A nanobody against the putative toxin Doc from Sphingomonas

The starting design was a 117-residue nanobody, modelled with all three CDR loops against a largely helical face of the putative toxin Doc from Sphingomonas. All structures and binding outcomes here were computer predictions rather than measurements.

Target sequence: MVAEPIWLSADDVREIHDDQIAVFGGLPGEKDFGLIESAVHAPVNLYLYQGESDVLRLGVHLCHALVRNHGFLDGNKRTAAVAMIEFVAINGYLLMVPDDDAEQPILGRWVEAITAGDLSEAQLYARLAGFMRAIAG

Starting binder: QVQLVESGGGLVQPGGSLRLSCAASRSLSGFTSTGWYRQAPGKERESVASHMRFRPPEYADSVKGRFTISRDNAKNTVYLQMNSLKPEDTAVYYCTTLSYISGETSWGQGTQVTVSS

Predicted structure:
């Protein structure tokens, strides 16, 4: 039996977004906070109703729901990427995606690709799976 | 590389209080788990308190209710408030961090806490 994941709340995601705006700029605030609430429930529903228990698949689903719902005025992609990292971390894993010296980080480019429909959740999962590491102890 | 410097240790009577500080060389916000370990002479280093972002702090059973971990991200500082100190709390206390992005673990040099009459 797989233990239920620890979930991020909509307020947790708002805090992540505030950090991203403070560091990188853009318009603060939400277009619709209900869209953020809906996005954070997407992985919960995947777990409950489709039996998905893989932490990274749930994190990818959260990331995709956040960019798809586009609930913030700015910073939706950056917030989604960080939310995925934080989600796997509170569930016991580090997501150690390398920096490839490109002007835009590789994770950012992959989140743009999933936003554009050029990359599926399964493809993003496959790219990220090799970078997962269990937190020791 | 995060550099950690602890301060606030010293000699205190049983029942007293101390507040340990841990200054970090760069921002702790967003991606870092923080914690405190201690090591008494002749004993193994043990976890005292830890705090992962978006989770409640966790404490060793021996310090629950007496110790509180906190942090001030604006000052890049982690704190350990130690109340109702006992001789058994005598140890070198180490601050630790873990980066969620890099997996890097950092340790301070330690600060001595001595609880005795």
């Amino acid at each position: 039996m797989v233990a239920e994941p620890i979930w991020l709340s909509a307020d947790d995601v708002r805090e992540i977004h505030d950090d991203q705006i403070a560091v990188f700029g853009g318009l603060p605030g939400e277009k619709d906070f209900g869209l953020i609430e809906s996005a954070v429930h997407a992985p919960v529903n995947l777990y409950l109703y489709q039996g998905e228990s893989d932490v990274l698949r749930l994190g990818v689903h959260l990331c995709h729901a956040l960019v798809r719902n586009h609930g913030f005025l700015d910073g939706n992609k950056r917030t989604a990427a960080v939310a995925m990292i934080e989600f796997v971390a509170i569930n016991g894993y580090l997501l150690m995606v390398p920096d490839d010296d490109a002007e835009q980080p590789i994770l950012g480019r992959w989140v743009e690709a999933i936003t554009a429909g050029d990359l599926s959740e399964a493809q993003l999962y496959a790219r990220l799976a090799g970078f997962m590491r269990a937190i020791a102890g | 590389q995060v550099q950690l410097v602890e301060s606030g240790g010293g000699l205190v009577q049983p029942g007293g209080s101390l507040r340990l500080s841990c200054a970090a060389s760069r921002s702790l916000s967003g991606f870092t788990s923080t914690g405190w370990y201690r090591q008494a002479p002749g004993k193994e280093r043990e976890s005292v308190a830890s705090h992962m972002r978006f989770r409640p702090p966790e404490y060793a059973d021996s310090v629950k209710g007496r110790f509180t971990i906190s942090r001030d991200n604006a000052k890049n500082t982690v704190y350990l408030q130690m109340n109702s100190l006992k001789p058994e709390d005598t140890a070198v206390y180490y601050c630790t961090t873990l980066s969620y992005i890099s997996g890097e673990t950092s340790w301070g040099q330690g600060t001595q806490v001595t609880v005795s009459s």

Numbering is sequential along each chain, not by an antibody scheme. In the binder's CDR2, Arg53 formed salt bridges with target Glu15, Asp19 and Glu86, while Met52, Phe54 and Arg55 covered a patch including target Ile6, Leu8, Ile16, Ala89 and Ile90. Phe31 of CDR1 met target Val82, and Tyr100 and Ile101 of CDR3 lay over target Ile85, Glu86, Ala89 and Leu94.

Adding p.Phe31Leu + p.Phe54Pro + p.Tyr100Asp to the binder was predicted to make binding much weaker. No reliable pose emerged. Three aromatic contacts had gone at once, and Asp100 would have placed a negative charge near target Glu86, but no single change could be blamed.

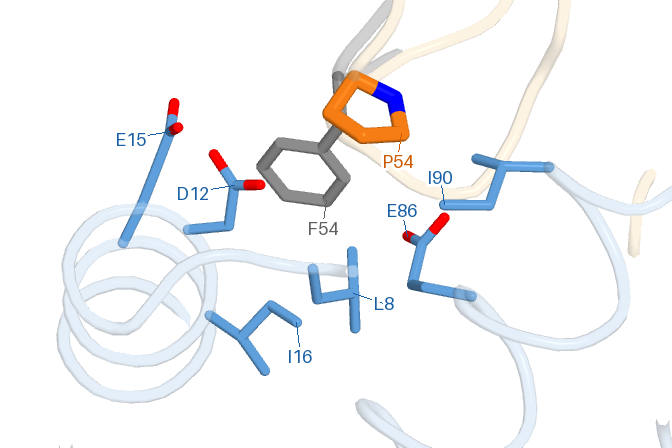
The p.Phe54Pro change laid onto the earlier pose, with the old side chain gray, the new one orange and target residues, including Leu8 and Ile16, blue. Dashes in these pictures mark polar contacts in a single prediction; the text counts only contacts that most of the models share.

Predicted binding after p.Arg53Asp + p.Arg55Tyr + p.Tyr100Lys deteriorated sharply, and the candidate could not be placed with confidence. Asp53 would probably have been repelled by the target acids that arginine had paired with, though the other changes also disturbed contacting residues.

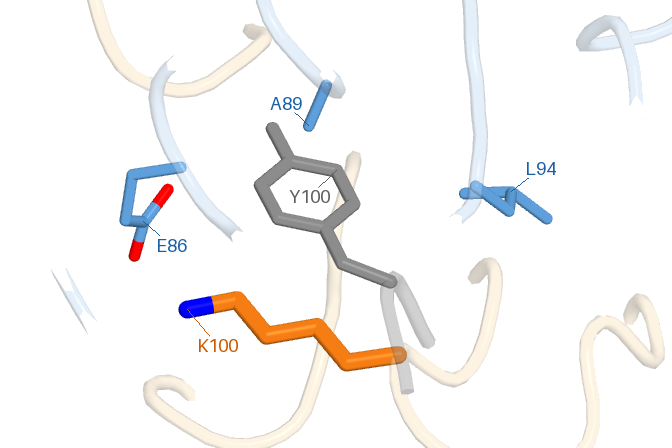
The p.Tyr100Lys change laid onto the earlier pose, beside target Glu86, Ala89 and Leu94.

Given p.Gly30Phe + p.Phe54Gly, the binder was expected to bind far worse. Its position became uncertain. Glycine removed the ring that had rested on target Leu8, Ile16 and nearby acids, while Phe30 added bulk where the binder had only grazed target Asp19 and Glu86. Either could have hurt.

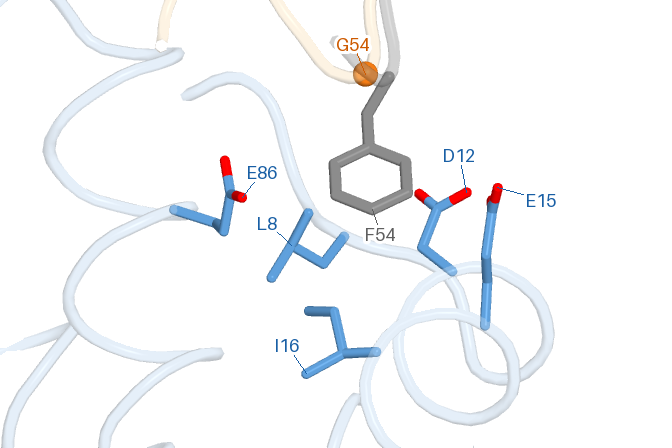
The p.Phe54Gly change laid onto the earlier pose, near target Leu8, Asp12 and Ile16.

In predicted binding, p.Gly30Ala + p.Tyr100Arg + p.Ser102Thr put the candidate on par with the incumbent, still the starting design, which was retained. Arg100 met target Ile85 in place of tyrosine's partners, Ala30 and Thr102 made little or no contact, and binder Leu98 reached target Ile135. The tyrosine thus seemed replaceable.

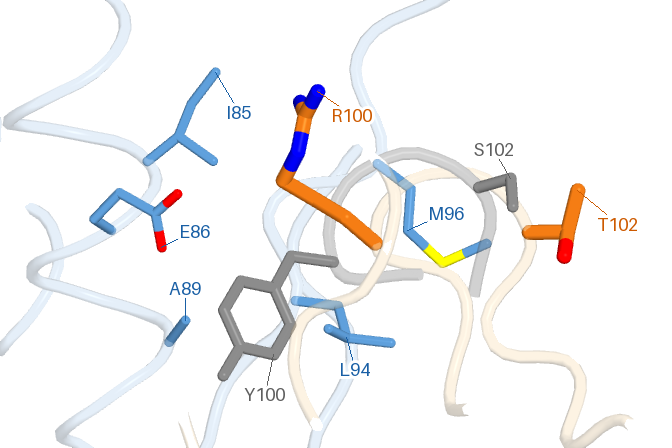
The p.Tyr100Arg + p.Ser102Thr changes with target Ile85, Glu86 and Met96.

Swapping in p.Gly103Thr left a much weaker predicted binder, with no dependable pose. Gly103 had only brushed target Leu94 and Met96. Threonine branches right beside the backbone and may have fitted this part of the loop poorly.

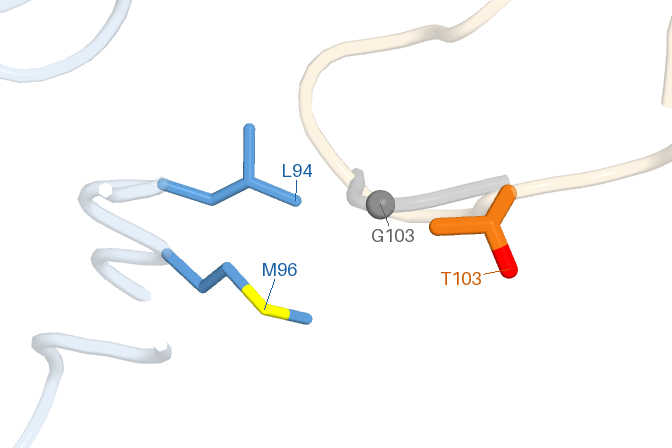
The p.Gly103Thr change laid onto the earlier pose, by target Leu94 and Met96.

The p.Gly30Pro + p.Gly103Phe variant gained predicted affinity and became the incumbent. Phe103 lay against target Leu94, Leu95 and Met96, a hydrophobic stretch suited to an aromatic ring, whereas Pro30 only skimmed target Asp19. Binder Phe31 also reached target Glu86, and binder Arg55 hydrogen-bonded to the backbone of target Ile90. The new packing offered a plausible explanation, although proline may have helped by stiffening CDR1.

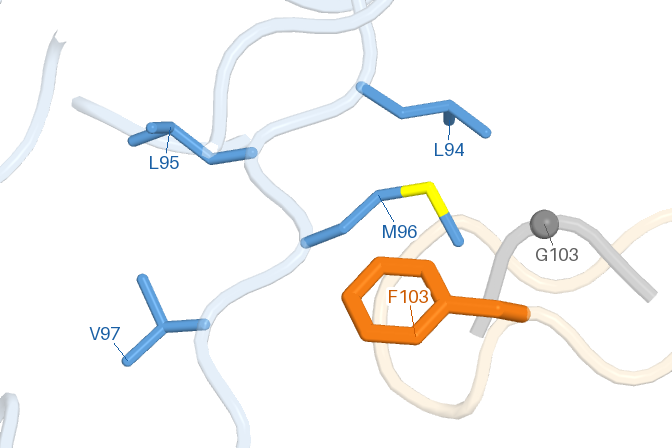
The p.Gly103Phe change with target Leu94, Leu95, Met96 and Val97.

Adding p.Ser27Arg was computed to weaken binding greatly. Neither serine nor arginine at this CDR1 position held a steady contact with the target, so the contacts did not explain the result.

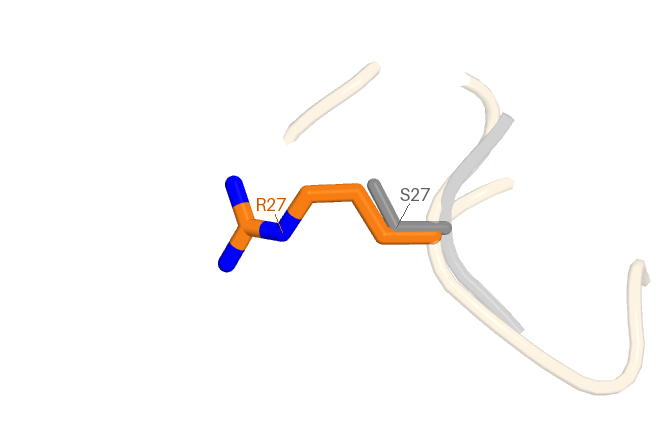
The p.Ser27Arg change, with no target residue near enough to be drawn.

Modelled binding after p.Ser27Arg + p.Phe31Ile + p.Tyr100Leu improved, and all three changes were carried forward. Arg27 still had no steady partner. Ile31 kept contact with target Glu86 but not Val82, and Leu100 kept target Ala89 while giving up the packing and hydrogen bond that tyrosine had by then made with target Glu86. These losses did not account for the gain, but the same Arg27 that had hurt alone was evidently acceptable alongside the two aliphatic residues.

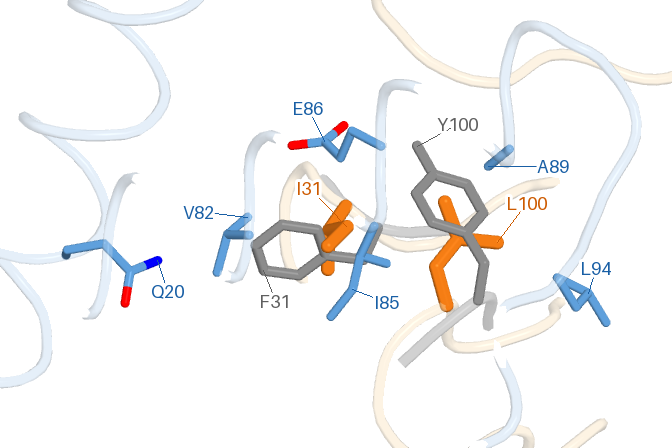
The p.Phe31Ile + p.Tyr100Leu changes with target Val82, Glu86 and Ala89.

Given p.Arg53Tyr + p.Leu100Gly, the binder was predicted to bind far worse, and no trustworthy arrangement was found. Neutral tyrosine could not reproduce the salt bridges to target Glu15, Asp19 and Glu86, and glycine had no side chain to set against target Ala89. Both losses may have mattered.

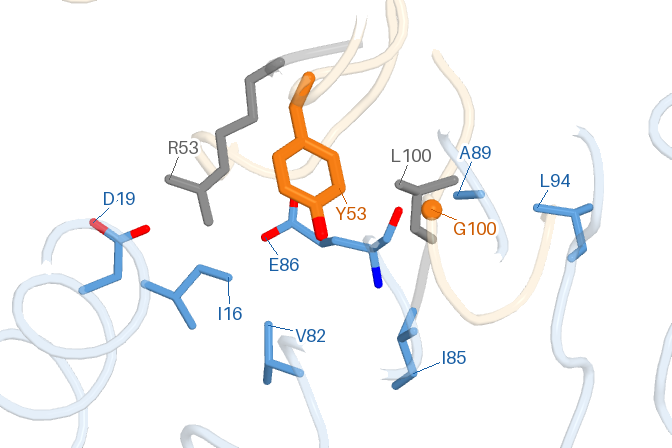
The p.Arg53Tyr + p.Leu100Gly changes laid onto the earlier pose, near target Asp19, Glu86 and Ala89.

For binding the target, p.Arg55Phe + p.Leu100Tyr was computed to be far inferior to the incumbent. The pose was unresolved. Phenylalanine could not supply arginine's side-chain hydrogen bond to the backbone of target Ile90. Since Tyr100 had been tolerated earlier, position 55 was the likelier cause, though it was not tested alone.

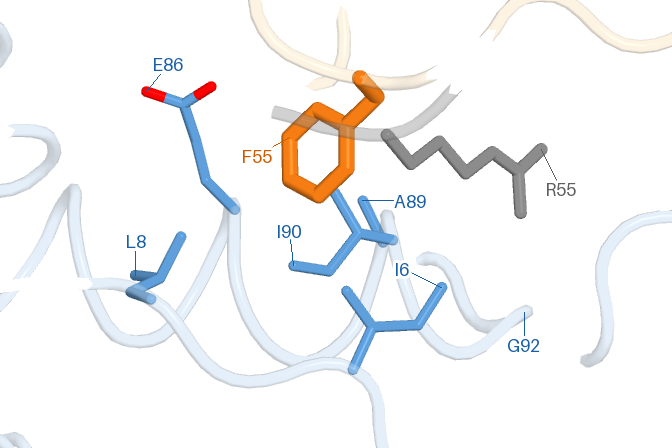
The p.Arg55Phe change laid onto the earlier pose, near target Ile6 and Ile90.

Swapping in p.Phe54Lys gave a stronger predicted binder, which became the incumbent. The ring had touched target Leu8, Asp12, Glu15, Ile16 and Glu86. Lysine instead formed a salt bridge with target Asp12 and laid its chain against target Ile6 and Ile90, apparently suiting a site both acidic and greasy. In CDR1, Arg27 now paired with target Asp19 and touched target Ala22, and Pro30 met target Glu15. Binder Arg53 lost its bridge to target Asp19, and binder Ile101 left target Ile85.

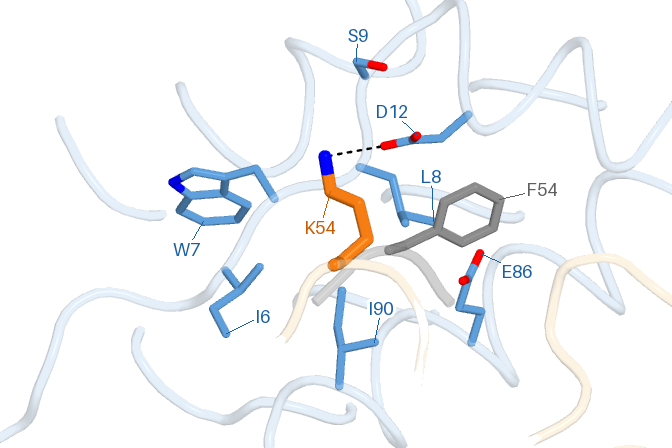
The p.Phe54Lys change with target Ile6, Leu8, Asp12 and Ile90.

The p.Arg27Met + p.Ile31Arg variant lost a great deal of predicted affinity and had no convincing pose. Methionine could not keep the salt bridge to target Asp19. Ile31 had by now settled among target Ile16, Val82 and Glu86, a partly hydrophobic site where a long, charged arginine may not have fitted.

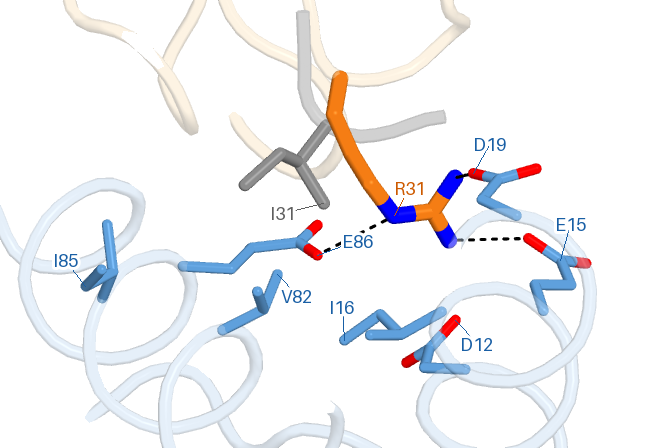
The p.Ile31Arg change with target Ile16, Val82 and Glu86.

Adding p.Arg53Thr + p.Leu100Met + p.Phe103Trp was expected to make binding much weaker. The complex could not be modelled reliably. Short, neutral threonine would have forfeited the bridges to target Glu15 and Glu86, although the larger ring beside target Met96, or methionine at the lightly engaged position 100, might have contributed.

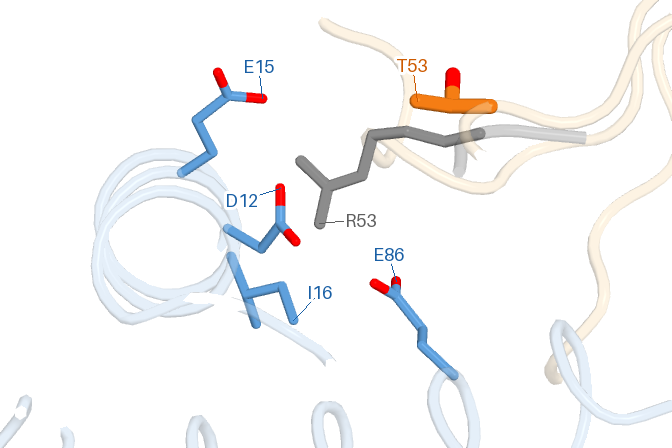
The p.Arg53Thr change with target Asp12, Glu15, Ile16 and Glu86.

Computed binding after p.Arg27Ser + p.Ile31Ala + p.Lys54Phe remained comparable, and the incumbent stayed. The salt bridges from binder positions 27 and 54 disappeared, and Ala31 touched only target Glu86. In apparent compensation, Phe54 spread back over target Leu8 and Ile16, and binder Arg53, Leu98 and Ile101 picked up target Asp19, Leu94 and Ile85, respectively.

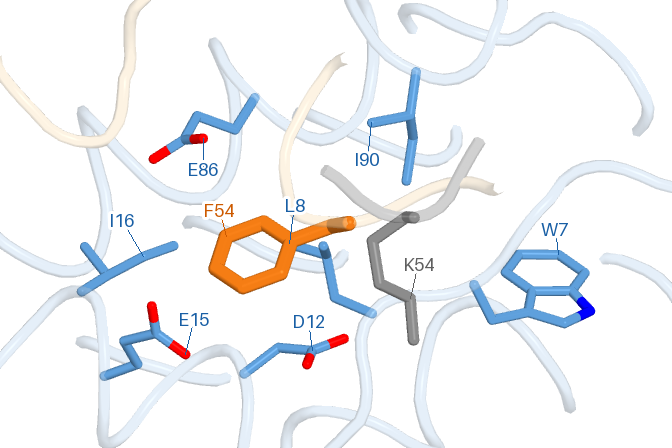
The p.Lys54Phe change with target Leu8, Asp12, Ile16 and Ile90.

Swapping in p.Ser29Asp + p.Ile31Leu + p.Leu100Met left a far weaker binder in the prediction. Asp29 in CDR1, like the serine before it, only grazed target Asp19, but the like charges may have repelled. Leu31 lost target Ile16, and binder Arg27 lost target Ala22. New contacts from Met100 to target Ala89 and Leu94, and a bridge from binder Arg53 to target Asp12, evidently did not compensate.

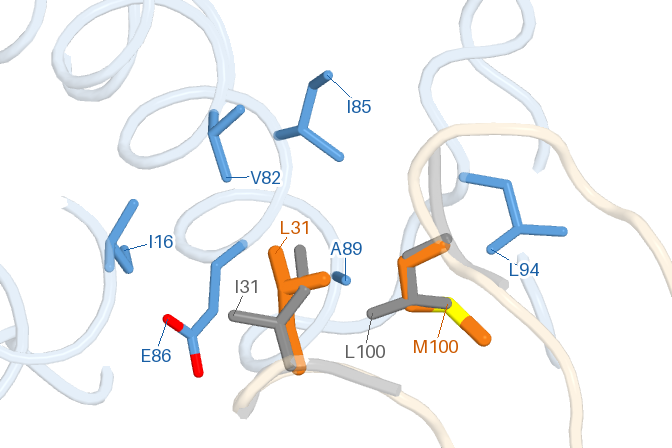
The p.Ile31Leu + p.Leu100Met changes with target Ile16, Val82, Ala89 and Leu94.

The p.Lys54His variant lost predicted affinity heavily, leaving no credible pose. Histidine is mostly uncharged yet fairly polar, so it may have offered neither lysine's salt bridge to target Asp12 nor phenylalanine's hydrophobic cover.

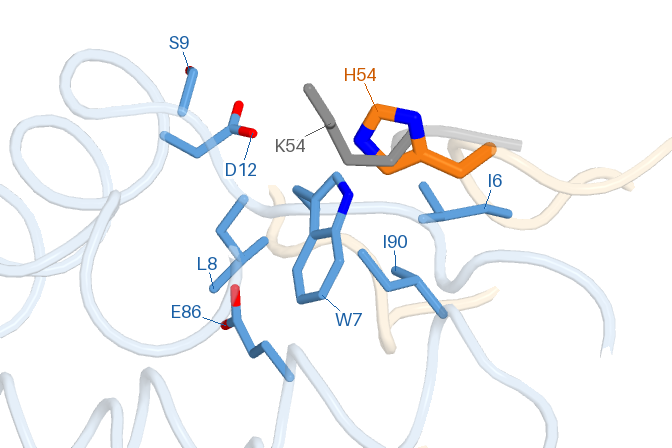
The p.Lys54His change with target Ile6, Asp12 and Ile90.

The best design overall carried p.Ser27Arg + p.Gly30Pro + p.Phe31Ile + p.Phe54Lys + p.Tyr100Leu + p.Gly103Phe. It was predicted to bind far better than the start, through a confidently modelled interface.

Final binder: QVQLVESGGGLVQPGGSLRLSCAASRRLSPITSTGWYRQAPGKERESVASHMRKRPPEYADSVKGRFTISRDNAKNTVYLQMNSLKPEDTAVYYCTTLSLISFETSWGQGTQVTVSS

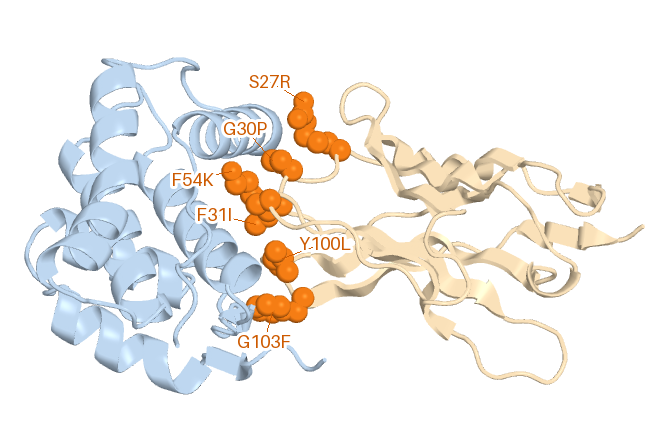
The final complex, with the target pale blue, the binder pale orange and side chains differing from the start as orange spheres.

The predictions favored a binder that met this target's acids with positive charge and the neighboring nonpolar surface with hydrophobic side chains. CDR2 carried much of the interface: Met52 on target Ala89 and Ile90, Arg53 bridging target Glu15 and Glu86, Lys54 bridging target Asp12, and Arg55 bonding to the backbone of target Ile90. Phenylalanine was a workable alternative at binder position 54. Around this core, the favored combinations paired Pro30 with Phe103 near target Met96, and Ile31 near target Ile16 and Val82 with Leu100 and Arg27, the latter bridging target Asp19 only once Lys54 was present. Binder position 100 accepted several side chains, depending on context.

The predictions disfavored His54, Thr103 and Arg27 introduced alone. Every candidate that replaced binder Arg53 or Arg55, put glycine or proline at position 54, or added aspartate near the target's acids also fared far worse, though always alongside other changes.